# Nanobody variants against a helical face of an Smr domain

A lone methionine sits among the glutamines and charged side chains on a helical face of the target, the Smr domain of Smr domain-containing protein C11H11.03c from Schizosaccharomyces pombe. A nanobody (VHH) modelled against this face was varied by a script, which made each mutant from the best design so far. All structures and outcomes were computed, so they are plausible predictions that no experiment has checked.

Target sequence: IDLHGLYIDEAVQAVQQRIENCIRRGDNHLHIIVGRGNHSANHVEKLRPAIVRMLEQQSIKYNSEVNEGRIYVYLP

Starting nanobody: EVQLVESGGGLVQPGGSLRLSCAASGFDFGLFYMSWVRQAPGKGLEWIGRIELLGSTDYNPSLKSLVTISRDNSKNTLYLQMNSLRAEDTATYYCARRLLLGLRPGDGLDIWGQGTTVTVSS

Numbering runs sequentially along each chain and follows no antibody scheme. In the starting model, the nanobody's first binding loop, CDR1, met target residues Gln16, Arg53, Met54, Gln57 and Gln58. CDR2 lay along the target helix around Gln13, while CDR3 reached from Gln16 and Glu20 across to Ile60 and Pro76.

## 1. L101P

The CDR3 swap L101P was a predicted loss against the starting design. Binder Leu101 had rested against target Ile60 and Pro76, whereas the mutant could not be placed with confidence. Proline has less nonpolar reach and restricts the backbone, and either property may have mattered.

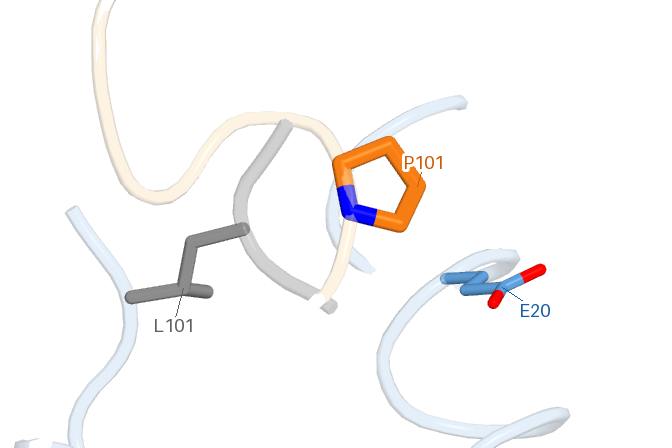
L101P near target Glu20, with the old binder laid onto the new pose, the old side chain gray, the new one orange and the target residue blue. Each close-up shows one of several predicted models, with close polar atoms joined by dashes; the description keeps to bonds found in a majority of the models.

## 2. L54S

L54S, in CDR2, was inferior by the score. The leucine had covered target Asp9, Glu10 and Gln13, with a backbone hydrogen bond to Gln13. No reliable pose emerged for serine, which may have been too small to cover this stretch of helix.

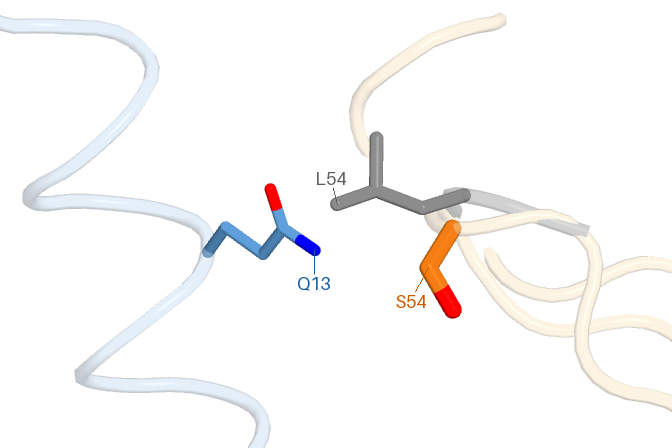
L54S near target Gln13, with the old binder overlaid on the new pose.

## 3. F32A

F32A in CDR1 gave a predicted loss. Binder Phe32 had lain against target Gln57 and Gln58, and without its ring the pose was uncertain. Glutamine offers methylene groups and a flat amide for packing, a surface that alanine probably could not reach.

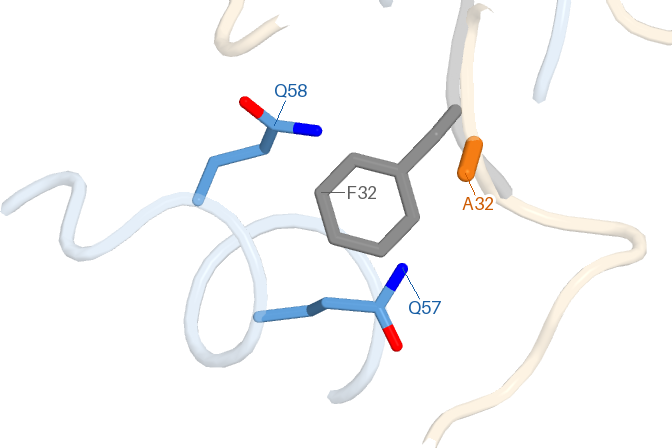
F32A with target Gln57 and Gln58.

## 4. L53N

The CDR2 mutant L53N came out about level with the starting design and was not kept. Binder Leu53 had contacted target Val12, Gln13 and Gln16, with a backbone hydrogen bond to Gln13. The asparagine mutant lacked a dependable pose, so contacts could not explain the tie.

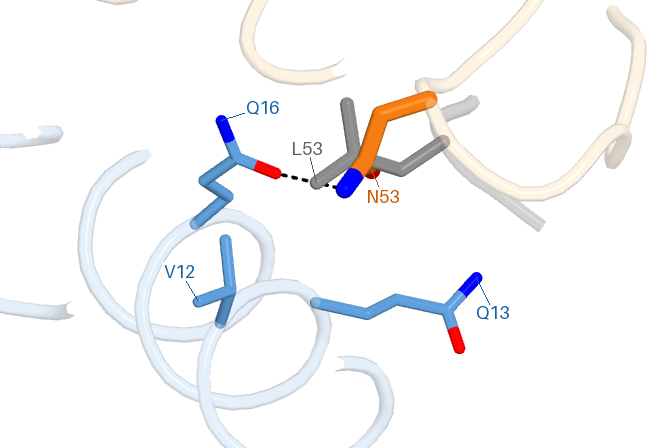
L53N with target Val12, Gln13 and Gln16.

## 5. Y33T

Y33T, in CDR1, made no clear difference, and the starting design stayed. Tyrosine had packed against target Gln16, which threonine only grazed. Meanwhile, binder Leu100 gained contact with target Ile60, and binder Leu103 with target Ile23, perhaps compensating for the missing ring.

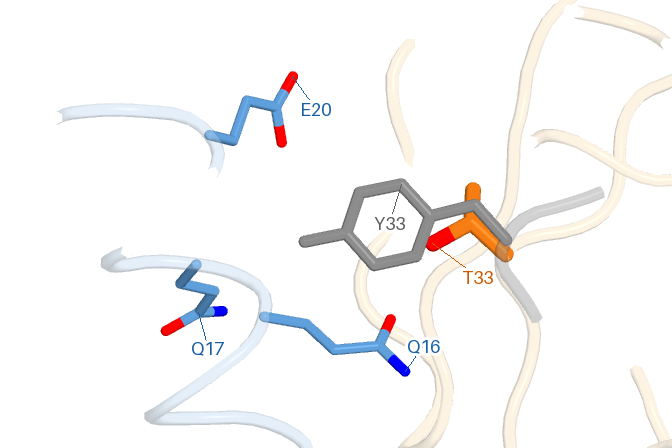
Y33T with target Gln16, Gln17 and Glu20.

## 6. L31E+F32S+R98L

L31E+F32S+R98L was inferior by the score. Binder Leu31 had touched target Met54 and formed backbone hydrogen bonds to Gln16 and Gln58. Binder Phe32 had covered target Gln57 and Gln58, and Arg98 in CDR3 had made a salt bridge with target Glu20. The mutant gave up two nonpolar CDR1 side chains and a charge pair at once, and with no trustworthy pose the blame could not be divided.

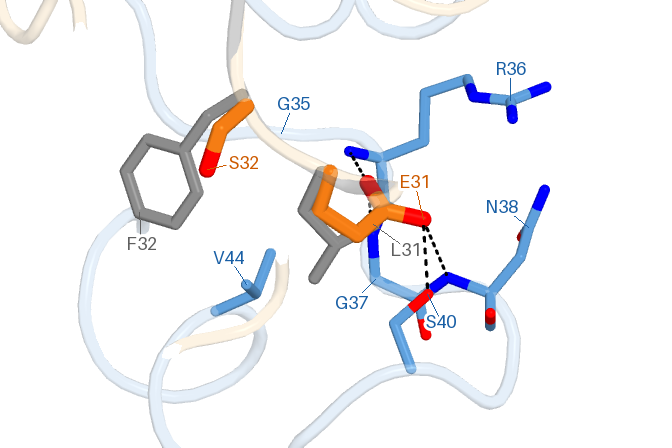
L31E+F32S with target Gly35, Arg36, Gly37, Asn38, Ser40 and Val44, the old binder overlaid on the new pose.

## 7. R98I+L99K+L100F

A predicted loss followed R98I+L99K+L100F, all in CDR3. Binder Arg98 had paired with target Glu20, while Leu99 had only brushed target Gln58. Binder Leu100 had nestled among target Gln16, Ile19 and Gln58, with a backbone hydrogen bond to the last. The mutant's placement was uncertain, and the removed charge, the added lysine and the bulkier ring were all possible causes.

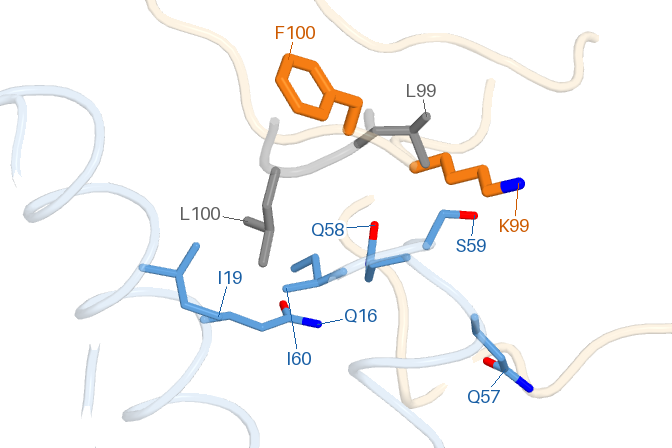
L99K+L100F with target Gln16, Ile19, Gln57, Gln58, Ser59 and Ile60.

## 8. L53S

L53S left the score essentially unchanged and was not carried forward. Serine traded the leucine's contacts with target Val12, Gln13 and Gln16 for a hydrogen bond to Gln16. Binder Leu54 lost its backbone hydrogen bond to target Gln13, while binder Leu100 reached target Ile60. Together with L53N, this suggested that position 53 tolerated small polar residues.

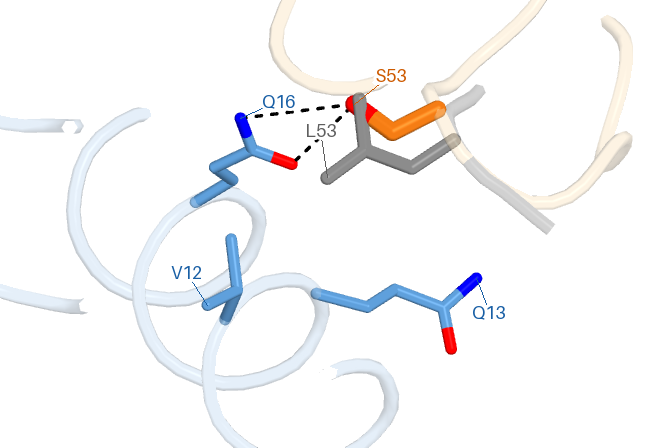
L53S with target Val12, Gln13 and Gln16.

## 9. L31Y

L31Y in CDR1 was a predicted gain and became the best design so far. Tyrosine kept the contact with target Met54 and the backbone hydrogen bonds to Gln16 and Gln58, and extended the packing to Val12 and Arg53. The ring probably covered more of the nonpolar patch formed by valine, methionine and the arginine's aliphatic stem.

Elsewhere, binder Asp28 gained a backbone hydrogen bond to target Gln57, binder Tyr33 a hydrogen bond to target Gln13, and binder Leu100 a contact with target Ile60.

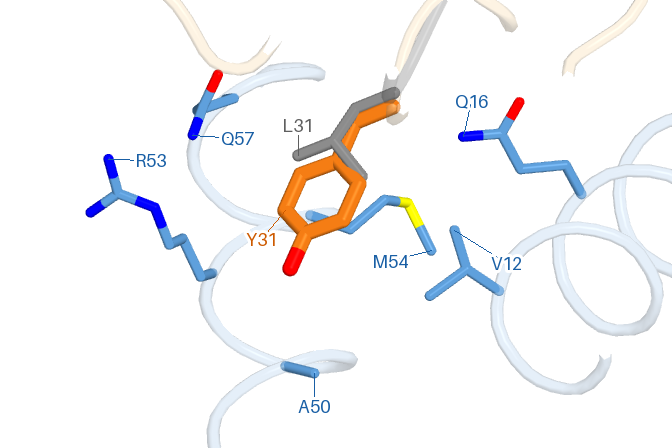
L31Y with target Val12, Gln16, Ala50, Arg53, Met54 and Gln57.

## 10. L99K

Against the Tyr31 design, L99K in CDR3 was inferior by the score. Leucine had skimmed target Gln57 and Gln58, and lysine skimmed only Gln58. Binder Glu52 even gained a hydrogen bond to target Gln13, and binder Leu54 gained packing against target Asp9 and Glu10. The contacts therefore did not account for the loss.

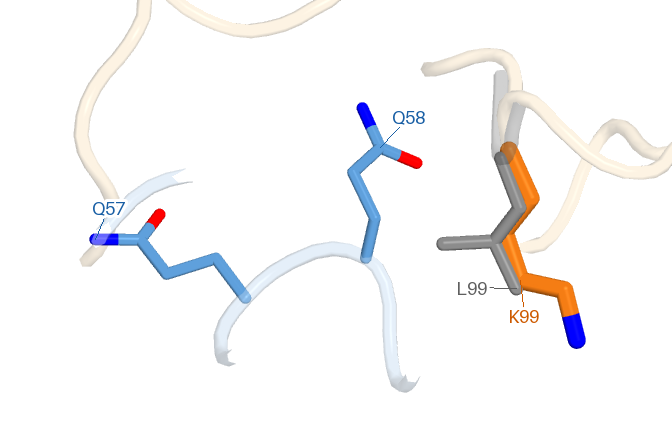
L99K with target Gln57 and Gln58.

## 11. L54Y

L54Y in CDR2 produced a predicted loss. Tyrosine retained the leucine's packing against target Gln13 and added a hydrogen bond to it. However, binder Tyr31 exchanged target Arg53 for contacts with Asp9, and binder Asp28 lost its packing and backbone hydrogen bond with target Gln57. The new local bond may have been outweighed by this disturbance of CDR1.

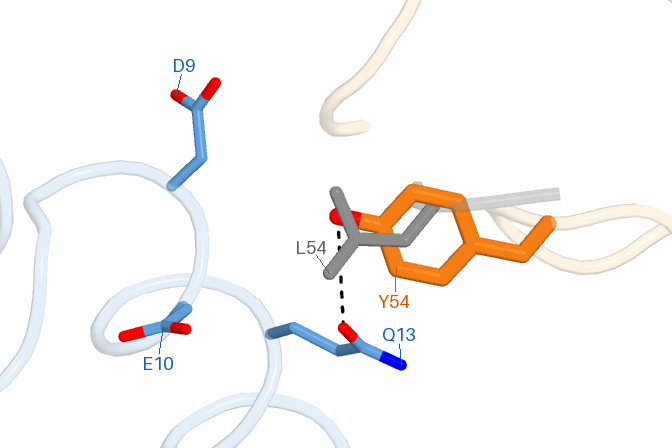
L54Y with target Asp9, Glu10 and Gln13.

## 12. L100Y

The CDR3 mutant L100Y was far inferior by the score. Binder Leu100 had been surrounded by target Gln16, Ile19, Glu20, Gln58 and Ile60, with a backbone hydrogen bond to Gln58. No convincing pose was found with tyrosine. A long, rigid ring with a polar tip was probably a poor fit beside the two isoleucines.

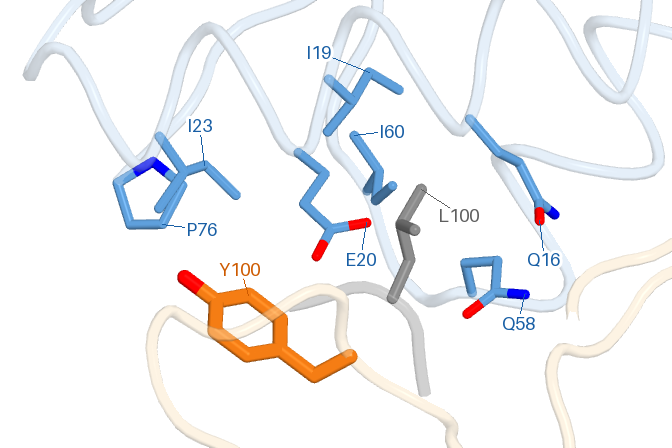
L100Y with target Gln16, Ile19, Glu20, Ile23, Gln58, Ile60 and Pro76.

## 13. Y31E

Y31E caused a large predicted loss. The CDR1 tyrosine had spanned target Val12, Arg53 and Met54, whereas the glutamate mutant could not be positioned reliably. Although glutamate could in principle pair with the arginine, the result suggested that this patch favored a broad, uncharged surface.

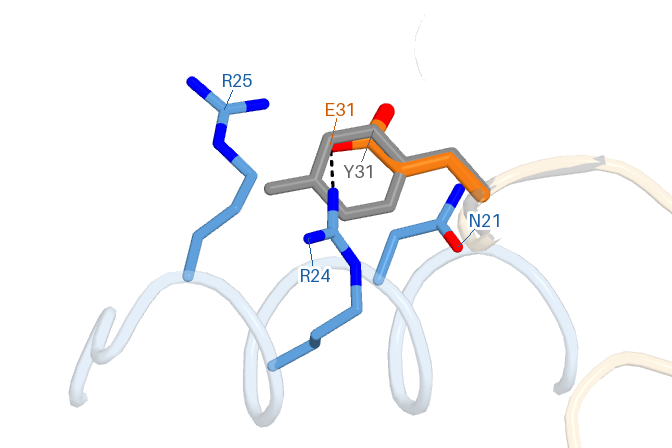
Y31E with target Asn21, Arg24 and Arg25, the old binder overlaid on the new pose.

## 14. D28T+Y31F+R104L

D28T+Y31F+R104L was superior by the score, and all three swaps were carried forward. In CDR1, Thr28 kept the aspartate's hydrogen bonds to target Gln57, but lost the packing there and the salt bridge to target Arg53. Binder Phe31 preserved the tyrosine's contacts and added target Gln57, so the hydroxyl appeared dispensable.

Position 104 in CDR3 had no consistent target contact before or after, and binder Glu52 moved its hydrogen bond from target Gln17 to Gln13. The gain could not be assigned to any one swap.

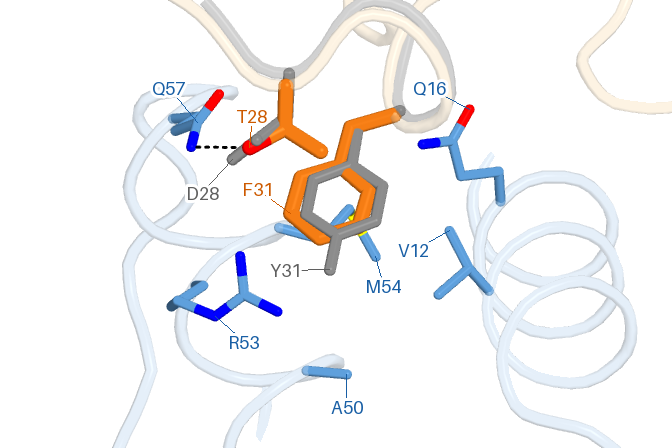
D28T+Y31F with target Val12, Gln16, Ala50, Arg53, Met54 and Gln57.

## 15. P105S

P105S in CDR3 brought a large predicted gain and became the best design so far. Neither proline nor serine touched the target steadily. Binder Tyr33, Leu54 and Leu99 gained packing against target Gln13, Glu10 and Gln58, respectively, while target Glu20 lost its contacts with binder Tyr33 and its salt bridge to binder Arg50. Removing proline may have let the loop settle differently, but these mixed changes did not explain the size of the gain.

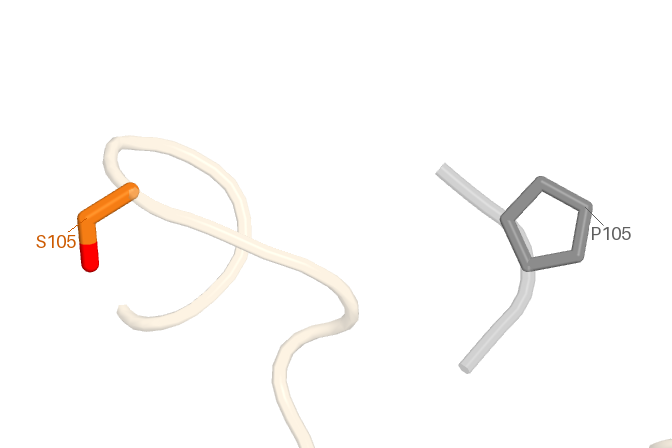
P105S with the old binder overlaid on the new pose and no target residue near enough to draw.

## 16. T28D

The CDR1 reversion T28D was about neutral, and threonine was retained. Aspartate restored the salt bridge to target Arg53 and packed against Gln57, keeping the backbone hydrogen bond there but not threonine's other one. Binder Tyr33, Leu54 and Leu100 lost packing against target Gln13, Glu10 and Gln58, respectively. Recovering the salt bridge thus brought no net predicted benefit.

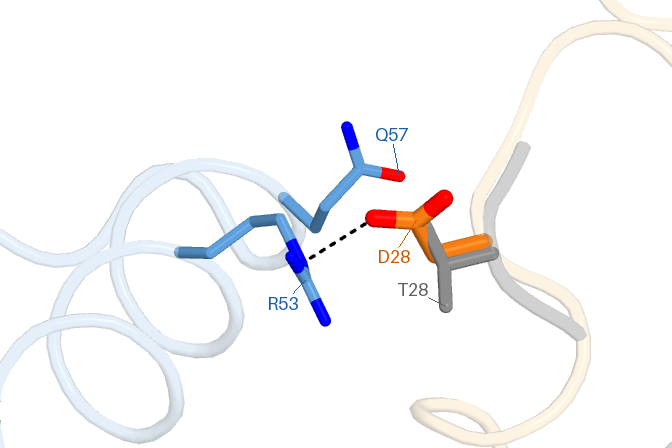
T28D with target Arg53 and Gln57.

## 17. G30R+R98V+L101V

G30R+R98V+L101V proved far inferior by the score. Gly30 in CDR1 had made no lasting target contact, but binder Arg98 had paired with target Glu20, and binder Leu101 had leaned on target Ile60. The mutant had no credible pose. The missing salt bridge was a plausible cause, although the other swaps could also have contributed.

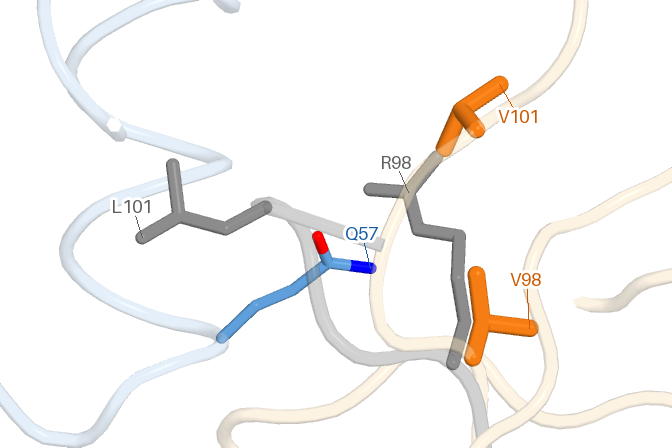
R98V+L101V with target Gln57, the old binder overlaid on the new pose.

## The final design and what the target favored

The best design overall carried D28T+L31F+R104L+P105S. It was far superior to the start by the score, and its interface was predicted with confidence.

Final nanobody: EVQLVESGGGLVQPGGSLRLSCAASGFTFGFFYMSWVRQAPGKGLEWIGRIELLGSTDYNPSLKSLVTISRDNSKNTLYLQMNSLRAEDTATYYCARRLLLGLLSGDGLDIWGQGTTVTVSS

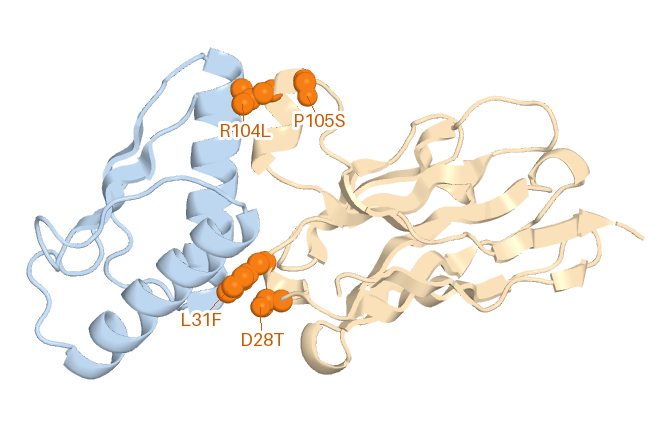
The whole final complex, with the target pale blue, the binder pale orange and the side chains that differ from the start as orange spheres.

The predictions favored nonpolar packing across this largely polar face, supported by backbone hydrogen bonds to its glutamines. In CDR1, they preferred an aromatic ring at position 31, over target Val12, Arg53 and Met54, with binder Phe32 against target Gln57 and Gln58. In CDR2, leucine at position 54 did better than serine or tyrosine. Binder positions 28, 33 and 53 were more tolerant in the designs where they were varied.

In CDR3, the predictions favored Leu100 beside target Ile19 and Ile60, leucines at 99 and 101, and serine over proline at 105. Binder Leu104 reached target Ile23 and Pro76 in the final model, though its contribution was never isolated. Binder Arg98 appeared worth keeping opposite target Glu20, with the caveat that it was only replaced alongside other residues.

The predictions argued against alanine at binder position 32, lysine at 99 and proline at 101, and most strongly, among single swaps, against glutamate at 31 and tyrosine at 100.